# Fitting an antibody to a PPC domain

How does a binder hold a surface where acidic and basic side chains lie close together, mixed with polar groups and a few hydrocarbon ones? That is the problem posed by this site on a PPC domain-containing protein from Lactobacillales, and the binder is an antibody Fv. Every structure and every effect on binding here is computed by a model, not measured.

Target: MFYEKVGNDYLLRVEKNEEVLNSIQRLCQKEHIFSATFQGIGACDDVIISTYIPEKNDFVNHEKTGMLEMVSLMGNVRLKDNQFDQHAHASFSFLEDGKVNVLAGHLAKARISYTAEIRLTPINEKVTLTFDEKTGIDVWNLKQHL

Starting design: VH: QVQLQESGPGLVKPSETLSLTCTVSGFSVSGQELHWVRQAPGKGLEWLGVIEPKGDTHYNTPFTSRLTISVDTSKNQFSLKLSSVTAADTAVYYCARAGFKDLDHWGQGTLVTVSS VL: EIVLTQSPDFQSVTPKEKVTITCRASQSVRTFLHWYQQKPDQSPKLLIKHANLLASGIPSRFSGSGSGTDFTLTINSLEAEDAATYYCQQDNPLPWTFGQGTKLEIK

Computed backbone of the complex, before any changes:
Amino acid sequence: MFYEKVGNDYLLRVEKNEEVLNSIQRLCQKEHIFSATFQGIGACDDVIISTYIPEKNDFVNHEKTGMLEMVSLMGNVRLKDNQFDQHAHASFSFLEDGKVNVLAGHLAKARISYTAEIRLTPINEKVTLTFDEKTGIDVWNLKQHL
Amino acid sequence: QVQLQESGPGLVKPSETLSLTCTVSGFSVSGQELHWVRQAPGKGLEWLGVIEPKGDTHYNTPFTSRLTISVDTSKNQFSLKLSSVTAADTAVYYCARAGFKDLDHWGQGTLVTVSS
Amino acid sequence: EIVLTQSPDFQSVTPKEKVTITCRASQSVRTFLHWYQQKPDQSPKLLIKHANLLASGIPSRFSGSGSGTDFTLTINSLEAEDAATYYCQQDNPLPWTFGQGTKLEIK
Repeated sequence: MFYEKVGNDYLLRVEKNEEVLNSIQRLCQKEHIFSATFQGIGACDDVIISTYIPEKNDFVNHEKTGMLEMVSLMGNVRLKDNQFDQHAHASFSFLEDGKVNVLAGHLAKARISYTAEIRLTPINEKVTLTFDEKTGIDVWNLKQHL
Repeated sequence: QVQLQESGPGLVKPSETLSLTCTVSGFSVSGQELHWVRQAPGKGLEWLGVIEPKGDTHYNTPFTSRLTISVDTSKNQFSLKLSSVTAADTAVYYCARAGFKDLDHWGQGTLVTVSS
Repeated sequence: EIVLTQSPDFQSVTPKEKVTITCRASQSVRTFLHWYQQKPDQSPKLLIKHANLLASGIPSRFSGSGSGTDFTLTINSLEAEDAATYYCQQDNPLPWTFGQGTKLEIK
């Protein structure tokens, strides 16, 4: 992948056959980024989206191959137990039987077929997670409440 | 068709370097995640390491000082070198390609025996 | 590093029965877990990728489920050719690790 620091932001161009989440992780490792937000668009040929199935108390993966537009990618980088962690949602459009369809959810995999363009903005402090008992998930560990 | 095949000496002396080559066809070694996995006789699978598309390598912790994985793009091959071998390094060695972190294609494996 | 513990280590099974194999990770691996089948004197073969996705060419009697730390491989209506050793593998974080294996034999 290619990247460049522009002001406080990083611009990424993910190349064919590279995977988006791995590319973000490699940038963060190279540039010593512990926390960030990111967003982007691209073209993919193999994607995996996870959805939570309440009845199973479990996540289920959905794979789609072929010509896909990554219409949106949004996510953040934080620390979980002092380790790199990222959480992203994405939406993909594709043609099936002459109709435009969408697959969206938690992003597990996005392999690039042409290019992806991503803006990553570092957060100047280490963002950590805390377990929220009300929701039963890990959330940003933030101090101020309005 | 995607194919991987290991080649190299079946017998290596203790303290020497084990050297294996994986020849691939149906894809280019450049731009792929390429792995080495081994299996001692009667034992389970042990991940050795990976070379990533950009040439970065990652090795399993016990092998960081002894293992080298490299690519020869001109021959469409990648290789494993394991230095200072002992009898504990006797195993079937597999090369494999990752599809997307899943090892979707494996070589046939080659037995390497470390013995005097 | 992540330890994967499979259960059972060994099972003697009857054809046409349902078989369940479990894999427990020492820490969450989310859905980054894969299953392999290895028949005697053969290389491993990918069965299930990313917890629940069936690999290309694998019969529909195989299925996978789970996320986080607890994963299951299921064989519905076992066939004689399914006698093999089954391994789980996690891919995130490095280093990659395998479970110790589960050997299935036919009665």

H: marks the binder's heavy chain and L: its light chain, while target residues have no prefix. Numbering is sequential along each chain. Each round edits the running best, which is replaced only when a variant ranks higher.

## The CDR-H3 loop

Round 1. H:A98 has no steady contact with the target. What does H:A98V do?

Prediction: The variant ranks lower and cannot be placed reliably on the target. Contacts do not explain this, though a branched side chain may disturb the loop.

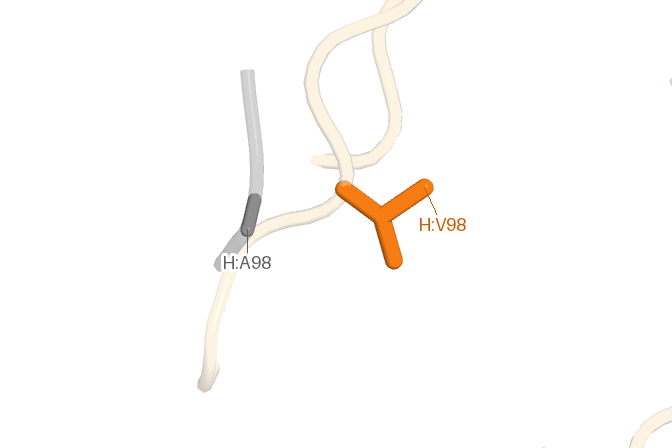
H:A98V, with no target residue near enough to draw; close-ups show the old side chain in gray, the new in orange and target residues in blue. Dashes in these pictures mark polar contacts in a single prediction; the discussion ignores those that don't recur across predictions.

Round 2. H:K101 only grazes N22. How does H:K101Y fare?

Prediction: It is expected to reduce affinity. The binding pose becomes uncertain, perhaps because a rigid ring is hard to accommodate here.

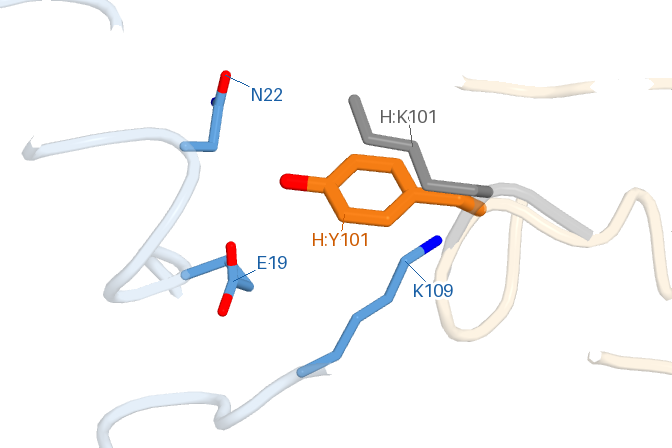
H:K101Y with target E19, N22 and K109.

## The light chain at the N61 strand

Round 3. L:T31, in CDR-L1, hydrogen-bonds to N61 and rests against it. What follows from L:T31S?

Prediction: Serine ranks lower, with no dependable pose. It keeps the hydroxyl, so threonine's methyl group may supply packing or orient the bond.

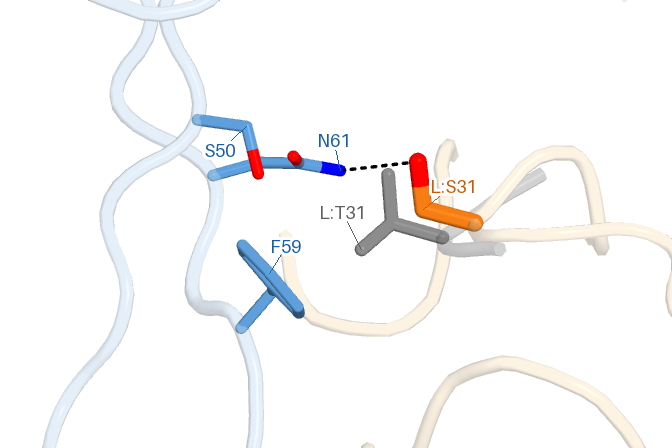
L:T31S with target S50, F59 and N61.

Round 4. L:N52, in CDR-L2, lies against V60 and N61 and hydrogen-bonds to the N61 backbone. What about L:N52L?

Prediction: This is expected to reduce affinity sharply, and the complex is poorly defined. Leucine is similar in size, but its side chain cannot hydrogen-bond, a likely cause.

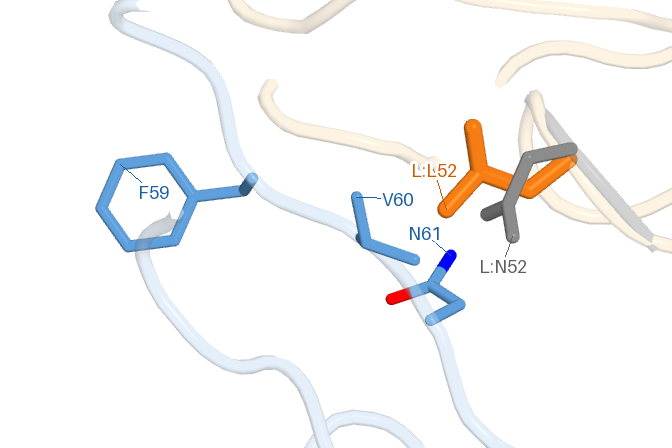
L:N52L laid onto the earlier design's pose, with target F59, V60 and N61.

## The patch around K109

Round 5. H:F100, in CDR-H3, leans on E19 and K109. How does H:F100L compare?

Prediction: It ranks far higher and replaces the start as the running best. Leucine nestles against D46, I48, K109 and R111, and the H:G31 backbone gains a hydrogen bond to N17. H:K54 now packs against E15 and E18 but loses its salt bridge to E18. The L:R30 bridge to D85 and the L:L53 contact with E63 also go. Leucine probably fits better among I48 and the hydrocarbon stems of the charged residues.

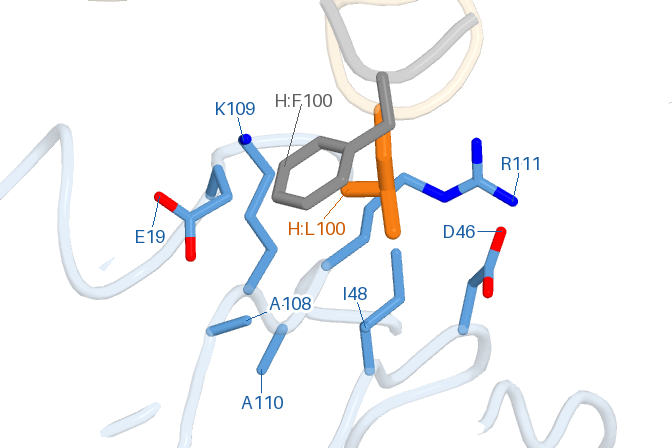
H:F100L with target E19, D46, I48, K109 and R111.

Round 6. H:L100 now touches D46, I48, K109 and R111. What happens with H:L100D?

Prediction: Aspartate ranks far lower and leaves the pose unresolved. Despite the basic residues nearby, burying a carboxylate beside I48 and the acidic D46 is probably costly.

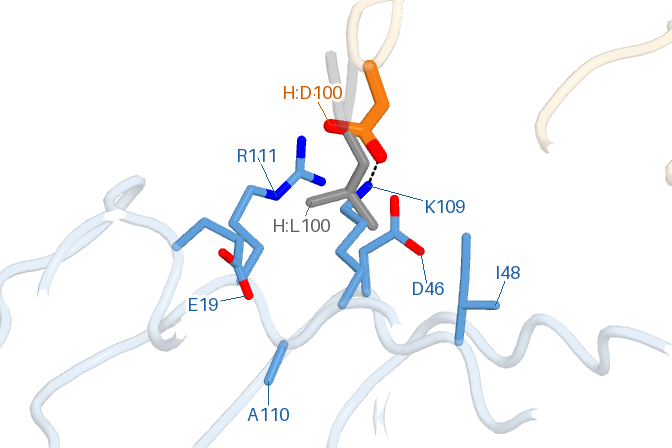
H:L100D with target E19, D46, I48, K109 and R111.

## CDR-L2 and the target backbone

Round 7. L:N52 still contacts V60 and N61 and bonds to the N61 backbone. What is the effect of L:N52D?

Prediction: The edit is expected to reduce affinity greatly, and no reliable pose emerges. Like leucine, aspartate lacks a side-chain hydrogen-bond donor, which suggests that the amide matters.

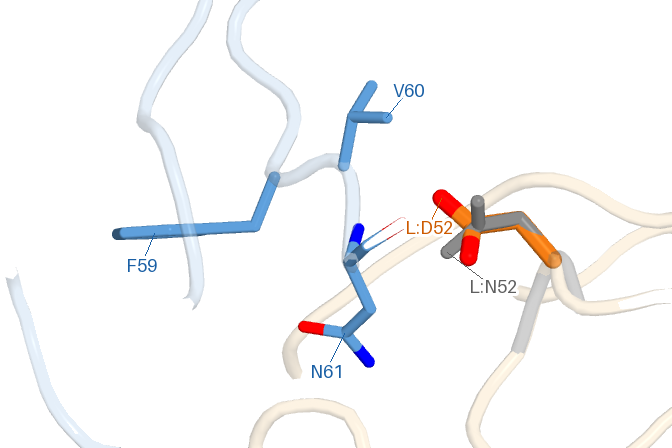
L:N52D laid onto the earlier design's pose, with target F59, V60 and N61.

## The helix carrying N22 and R26

Round 8. H:H58, in CDR-H2, hydrogen-bonds to R26 and lies against it, while H:K101 now touches N22 and K109. What do H:H58Y and H:K101G do together?

Prediction: The pair ranks higher, and both join the running best. Tyrosine keeps both kinds of contact with R26, and glycine just brushes K109. The larger ring may suit arginine, or removing a positive charge near K109 may help, but neither edit is tested alone.

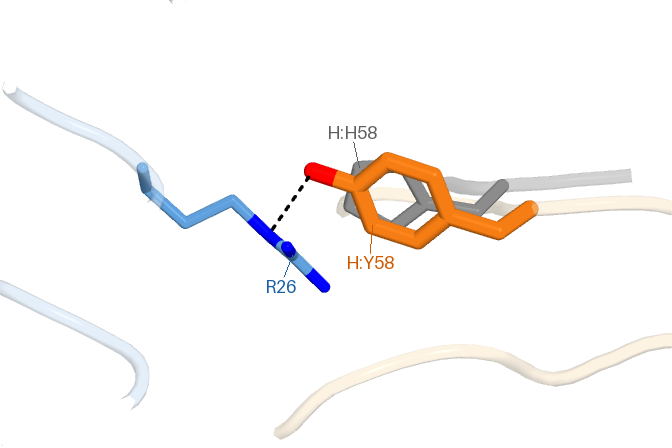
H:H58Y with target R26.

## The light chain between N61 and K109

Round 9. In CDR-L2, L:H50 touches I48, N61 and K109, and its backbone bonds to N61. L:N52 holds V60 and N61 as before. How do L:H50M and L:N52R fare?

Prediction: Together they rank lower. Methionine preserves histidine's contacts, whereas arginine trades asparagine's for a salt bridge to D58, and L:G66 loses its backbone bond to D58. The lost hydrogen bonds are a plausible cause, though methionine may contribute.

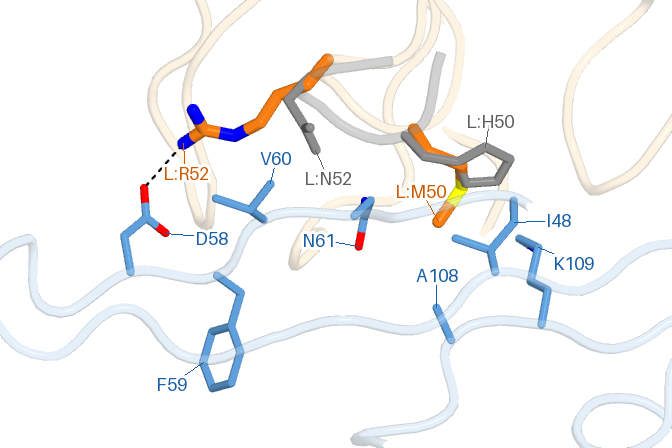
L:H50M and L:N52R with target I48, D58, V60, N61 and K109.

Round 10. L:T31 hydrogen-bonds to N61, and L:D91, in CDR-L3, forms a salt bridge with K109. What comes of L:T31S with L:D91Y?

Prediction: The combination is expected to reduce affinity. Serine scarcely reaches N61, and tyrosine rests on K109 without pairing its charge. Nearby contacts rearrange, with L:N52 bonding to the N61 side chain instead of its backbone. Serine alone already ranks lower, so tyrosine's share is unclear.

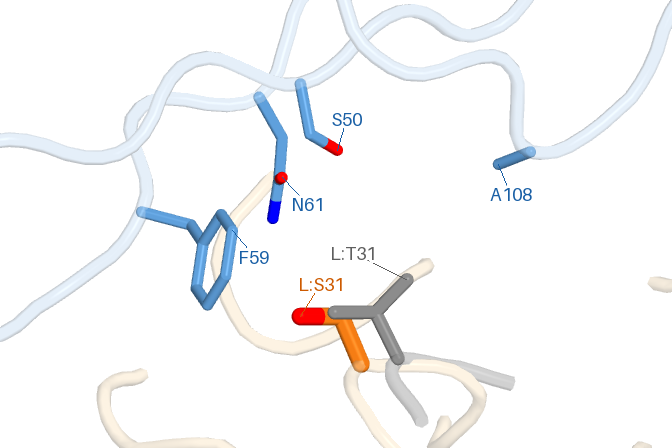
L:T31S with target S50, F59, N61 and A108.

## The heavy chain near the N17 loop

Round 11. H:L100 sits against D46, I48 and K109. What does H:L100F do in this setting?

Prediction: Restoring phenylalanine ranks far lower. It keeps those contacts, adds A110 and R111, and bonds to K109 through its backbone, but H:G31 and H:P53 lose hold of N17. The ring may gain its contacts at the expense of the wider fit.

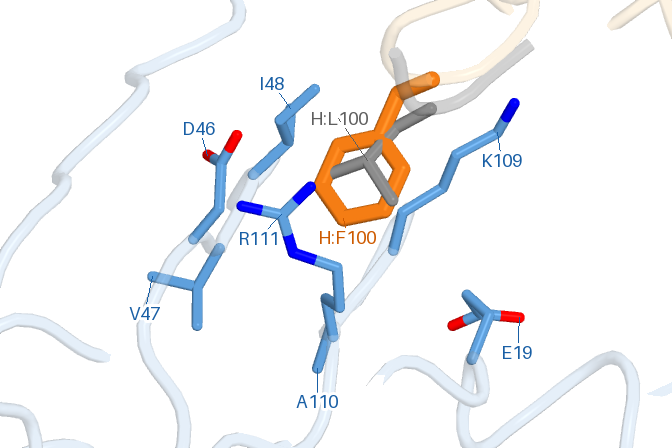
H:L100F with target D46, I48, K109, A110 and R111.

Round 12. H:K54, in CDR-H2, rests against E18. How does H:K54S compare?

Prediction: Serine is expected to enhance affinity and is carried forward. It only skims M1 and E18, while H:L100 gains contact with E19. Lysine has no salt bridge by this stage, so a short polar residue may be easier to accommodate.

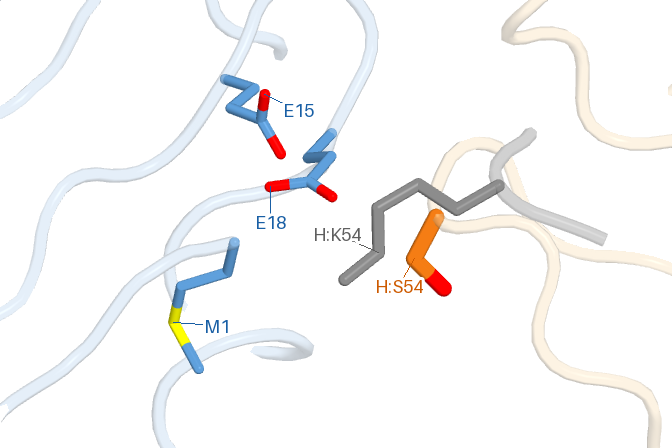
H:K54S with target M1, E15 and E18.

## Packing beside A108 and K109

Round 13. L:F32, in CDR-L1, covers A108 and K109. What does L:F32H change?

Prediction: The ranking is about level, so phenylalanine stays. Histidine covers the same residues, suggesting that either ring serves. L:R30 regains its salt bridge with D85 but also approaches the like-charged R78.

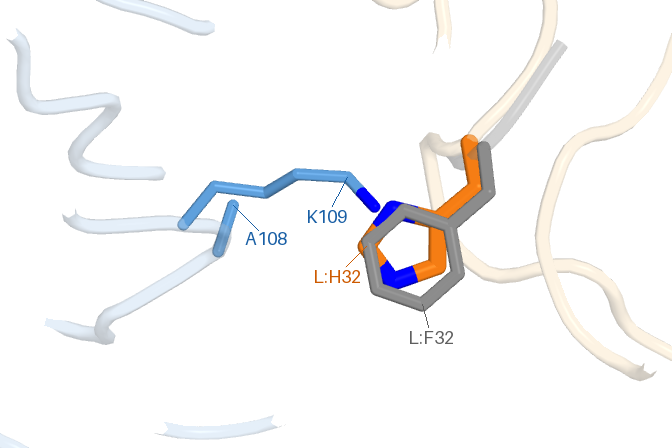
L:F32H with target A108 and K109.

Round 14. H:L100 contacts E19, D46, I48, K109 and R111. What about its isomer, through H:L100I?

Prediction: The two rank about equally, and leucine is retained. Isoleucine reaches all of these except E19, so the patch appears to accept either branching pattern at this size.

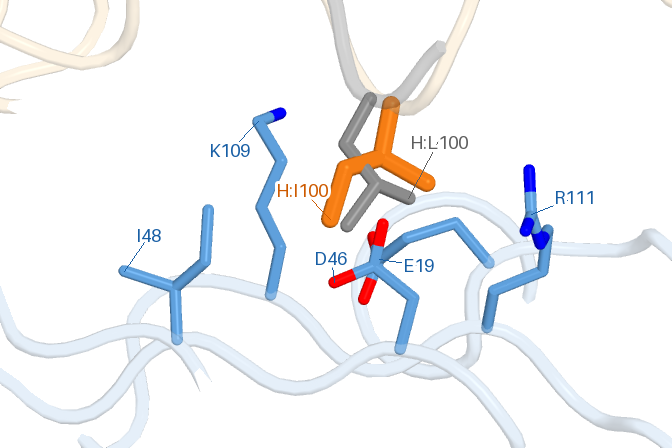
H:L100I with target E19, D46, I48, K109 and R111.

## The CDR-H1 loop

Round 15. H:Q32 makes glancing contact with N17. What follows from H:Q32S?

Prediction: Expected affinity is essentially unchanged, and the edit is not kept. Serine has no steady partner, and H:L100 loses touch with E19. This side chain probably contributes little.

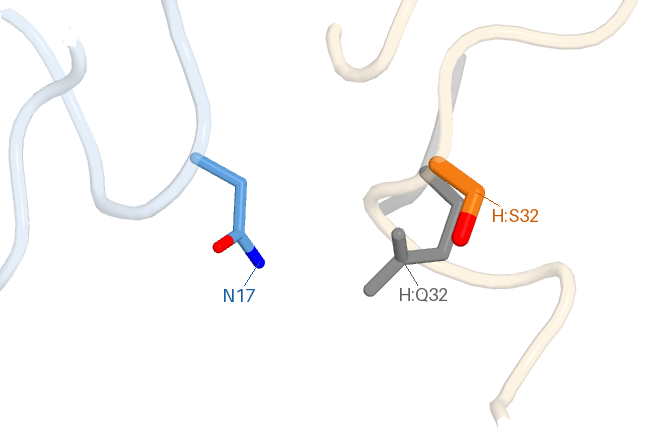
H:Q32S with target N17.

## CDR-H2 and CDR-H3 together

Round 16. H:E52 hydrogen-bonds to N22 and forms a salt bridge with R26, while H:L100 touches E19, D46, I48, K109 and R111. How do H:E52K and H:L100V fare?

Prediction: This variant ranks far lower. Lysine keeps the N22 bond, but R26 pairs with H:D56 instead and loses its packing with H:Y58. Valine gains a backbone bond to K109 yet misses E19 and I48. Charge reversal, shorter reach or both could be responsible.

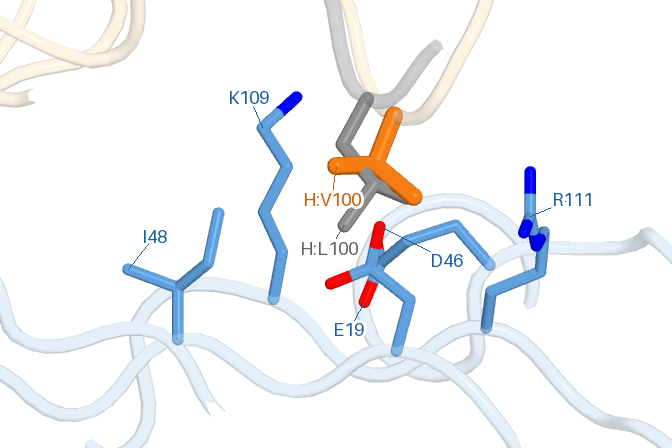
H:L100V with target E19, D46, I48, K109 and R111.

Round 17. Starting from those same H:E52 and H:L100 contacts, what do H:E52D and H:L100F do?

Prediction: They are expected to reduce affinity substantially. Aspartate keeps the R26 bridge but loses N22, and phenylalanine adds A110 and a backbone bond to K109. Among other shifts, H:Y58 stops packing against R26 and L:N92 loses its bond to Q25. Given round 11, phenylalanine could account for the drop, leaving aspartate's effect unknown.

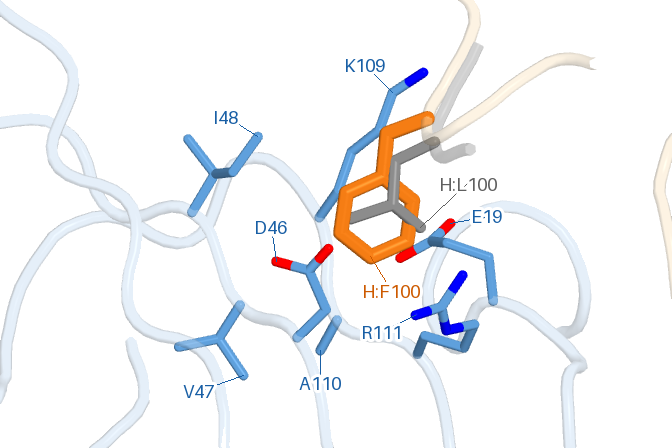
H:L100F with target E19, D46, I48, K109, A110 and R111.

## The whole interface

The best design overall carries H:K54S, H:H58Y, H:F100L and H:K101G, with the light chain unchanged. It ranks far higher than the start, and its interface is predicted with confidence.

Final design: VH: QVQLQESGPGLVKPSETLSLTCTVSGFSVSGQELHWVRQAPGKGLEWLGVIEPSGDTYYNTPFTSRLTISVDTSKNQFSLKLSSVTAADTAVYYCARAGLGDLDHWGQGTLVTVSS VL: EIVLTQSPDFQSVTPKEKVTITCRASQSVRTFLHWYQQKPDQSPKLLIKHANLLASGIPSRFSGSGSGTDFTLTINSLEAEDAATYYCQQDNPLPWTFGQGTKLEIK

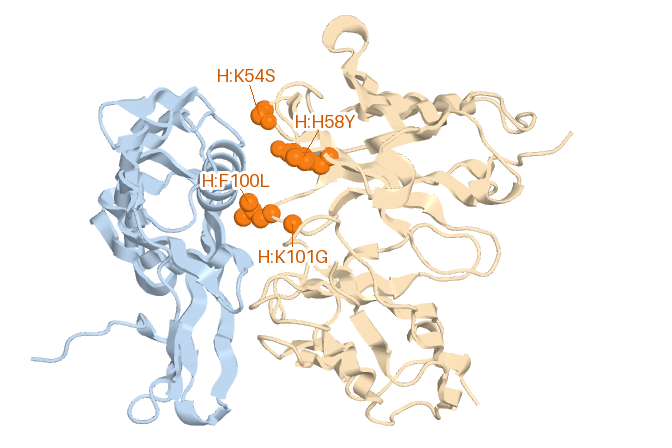
The final complex, with the target in pale blue, the binder in pale orange and side chains that differ from the start as orange spheres.

Most clearly, the predictions favor a medium-sized aliphatic side chain at H:100, either leucine or isoleucine, against D46, I48, K109 and R111. On the light chain, they favor an amide at L:52 for the N61 backbone and threonine at L:31 for N61 itself. Either phenylalanine or histidine suits L:32, and a small serine is preferred to lysine at H:54.

Paired edits give less certain support to glutamate at H:52 and tyrosine at H:58 facing R26, and to glycine at H:101, histidine at L:50 and aspartate at L:91 near K109.

The predictions argue against phenylalanine or aspartate at H:100, valine at H:98, tyrosine at H:101 and loss of the L:52 amide. At this charged site, they appear to reward side-chain fit and well-placed hydrogen bonds more than added contacts or salt bridges.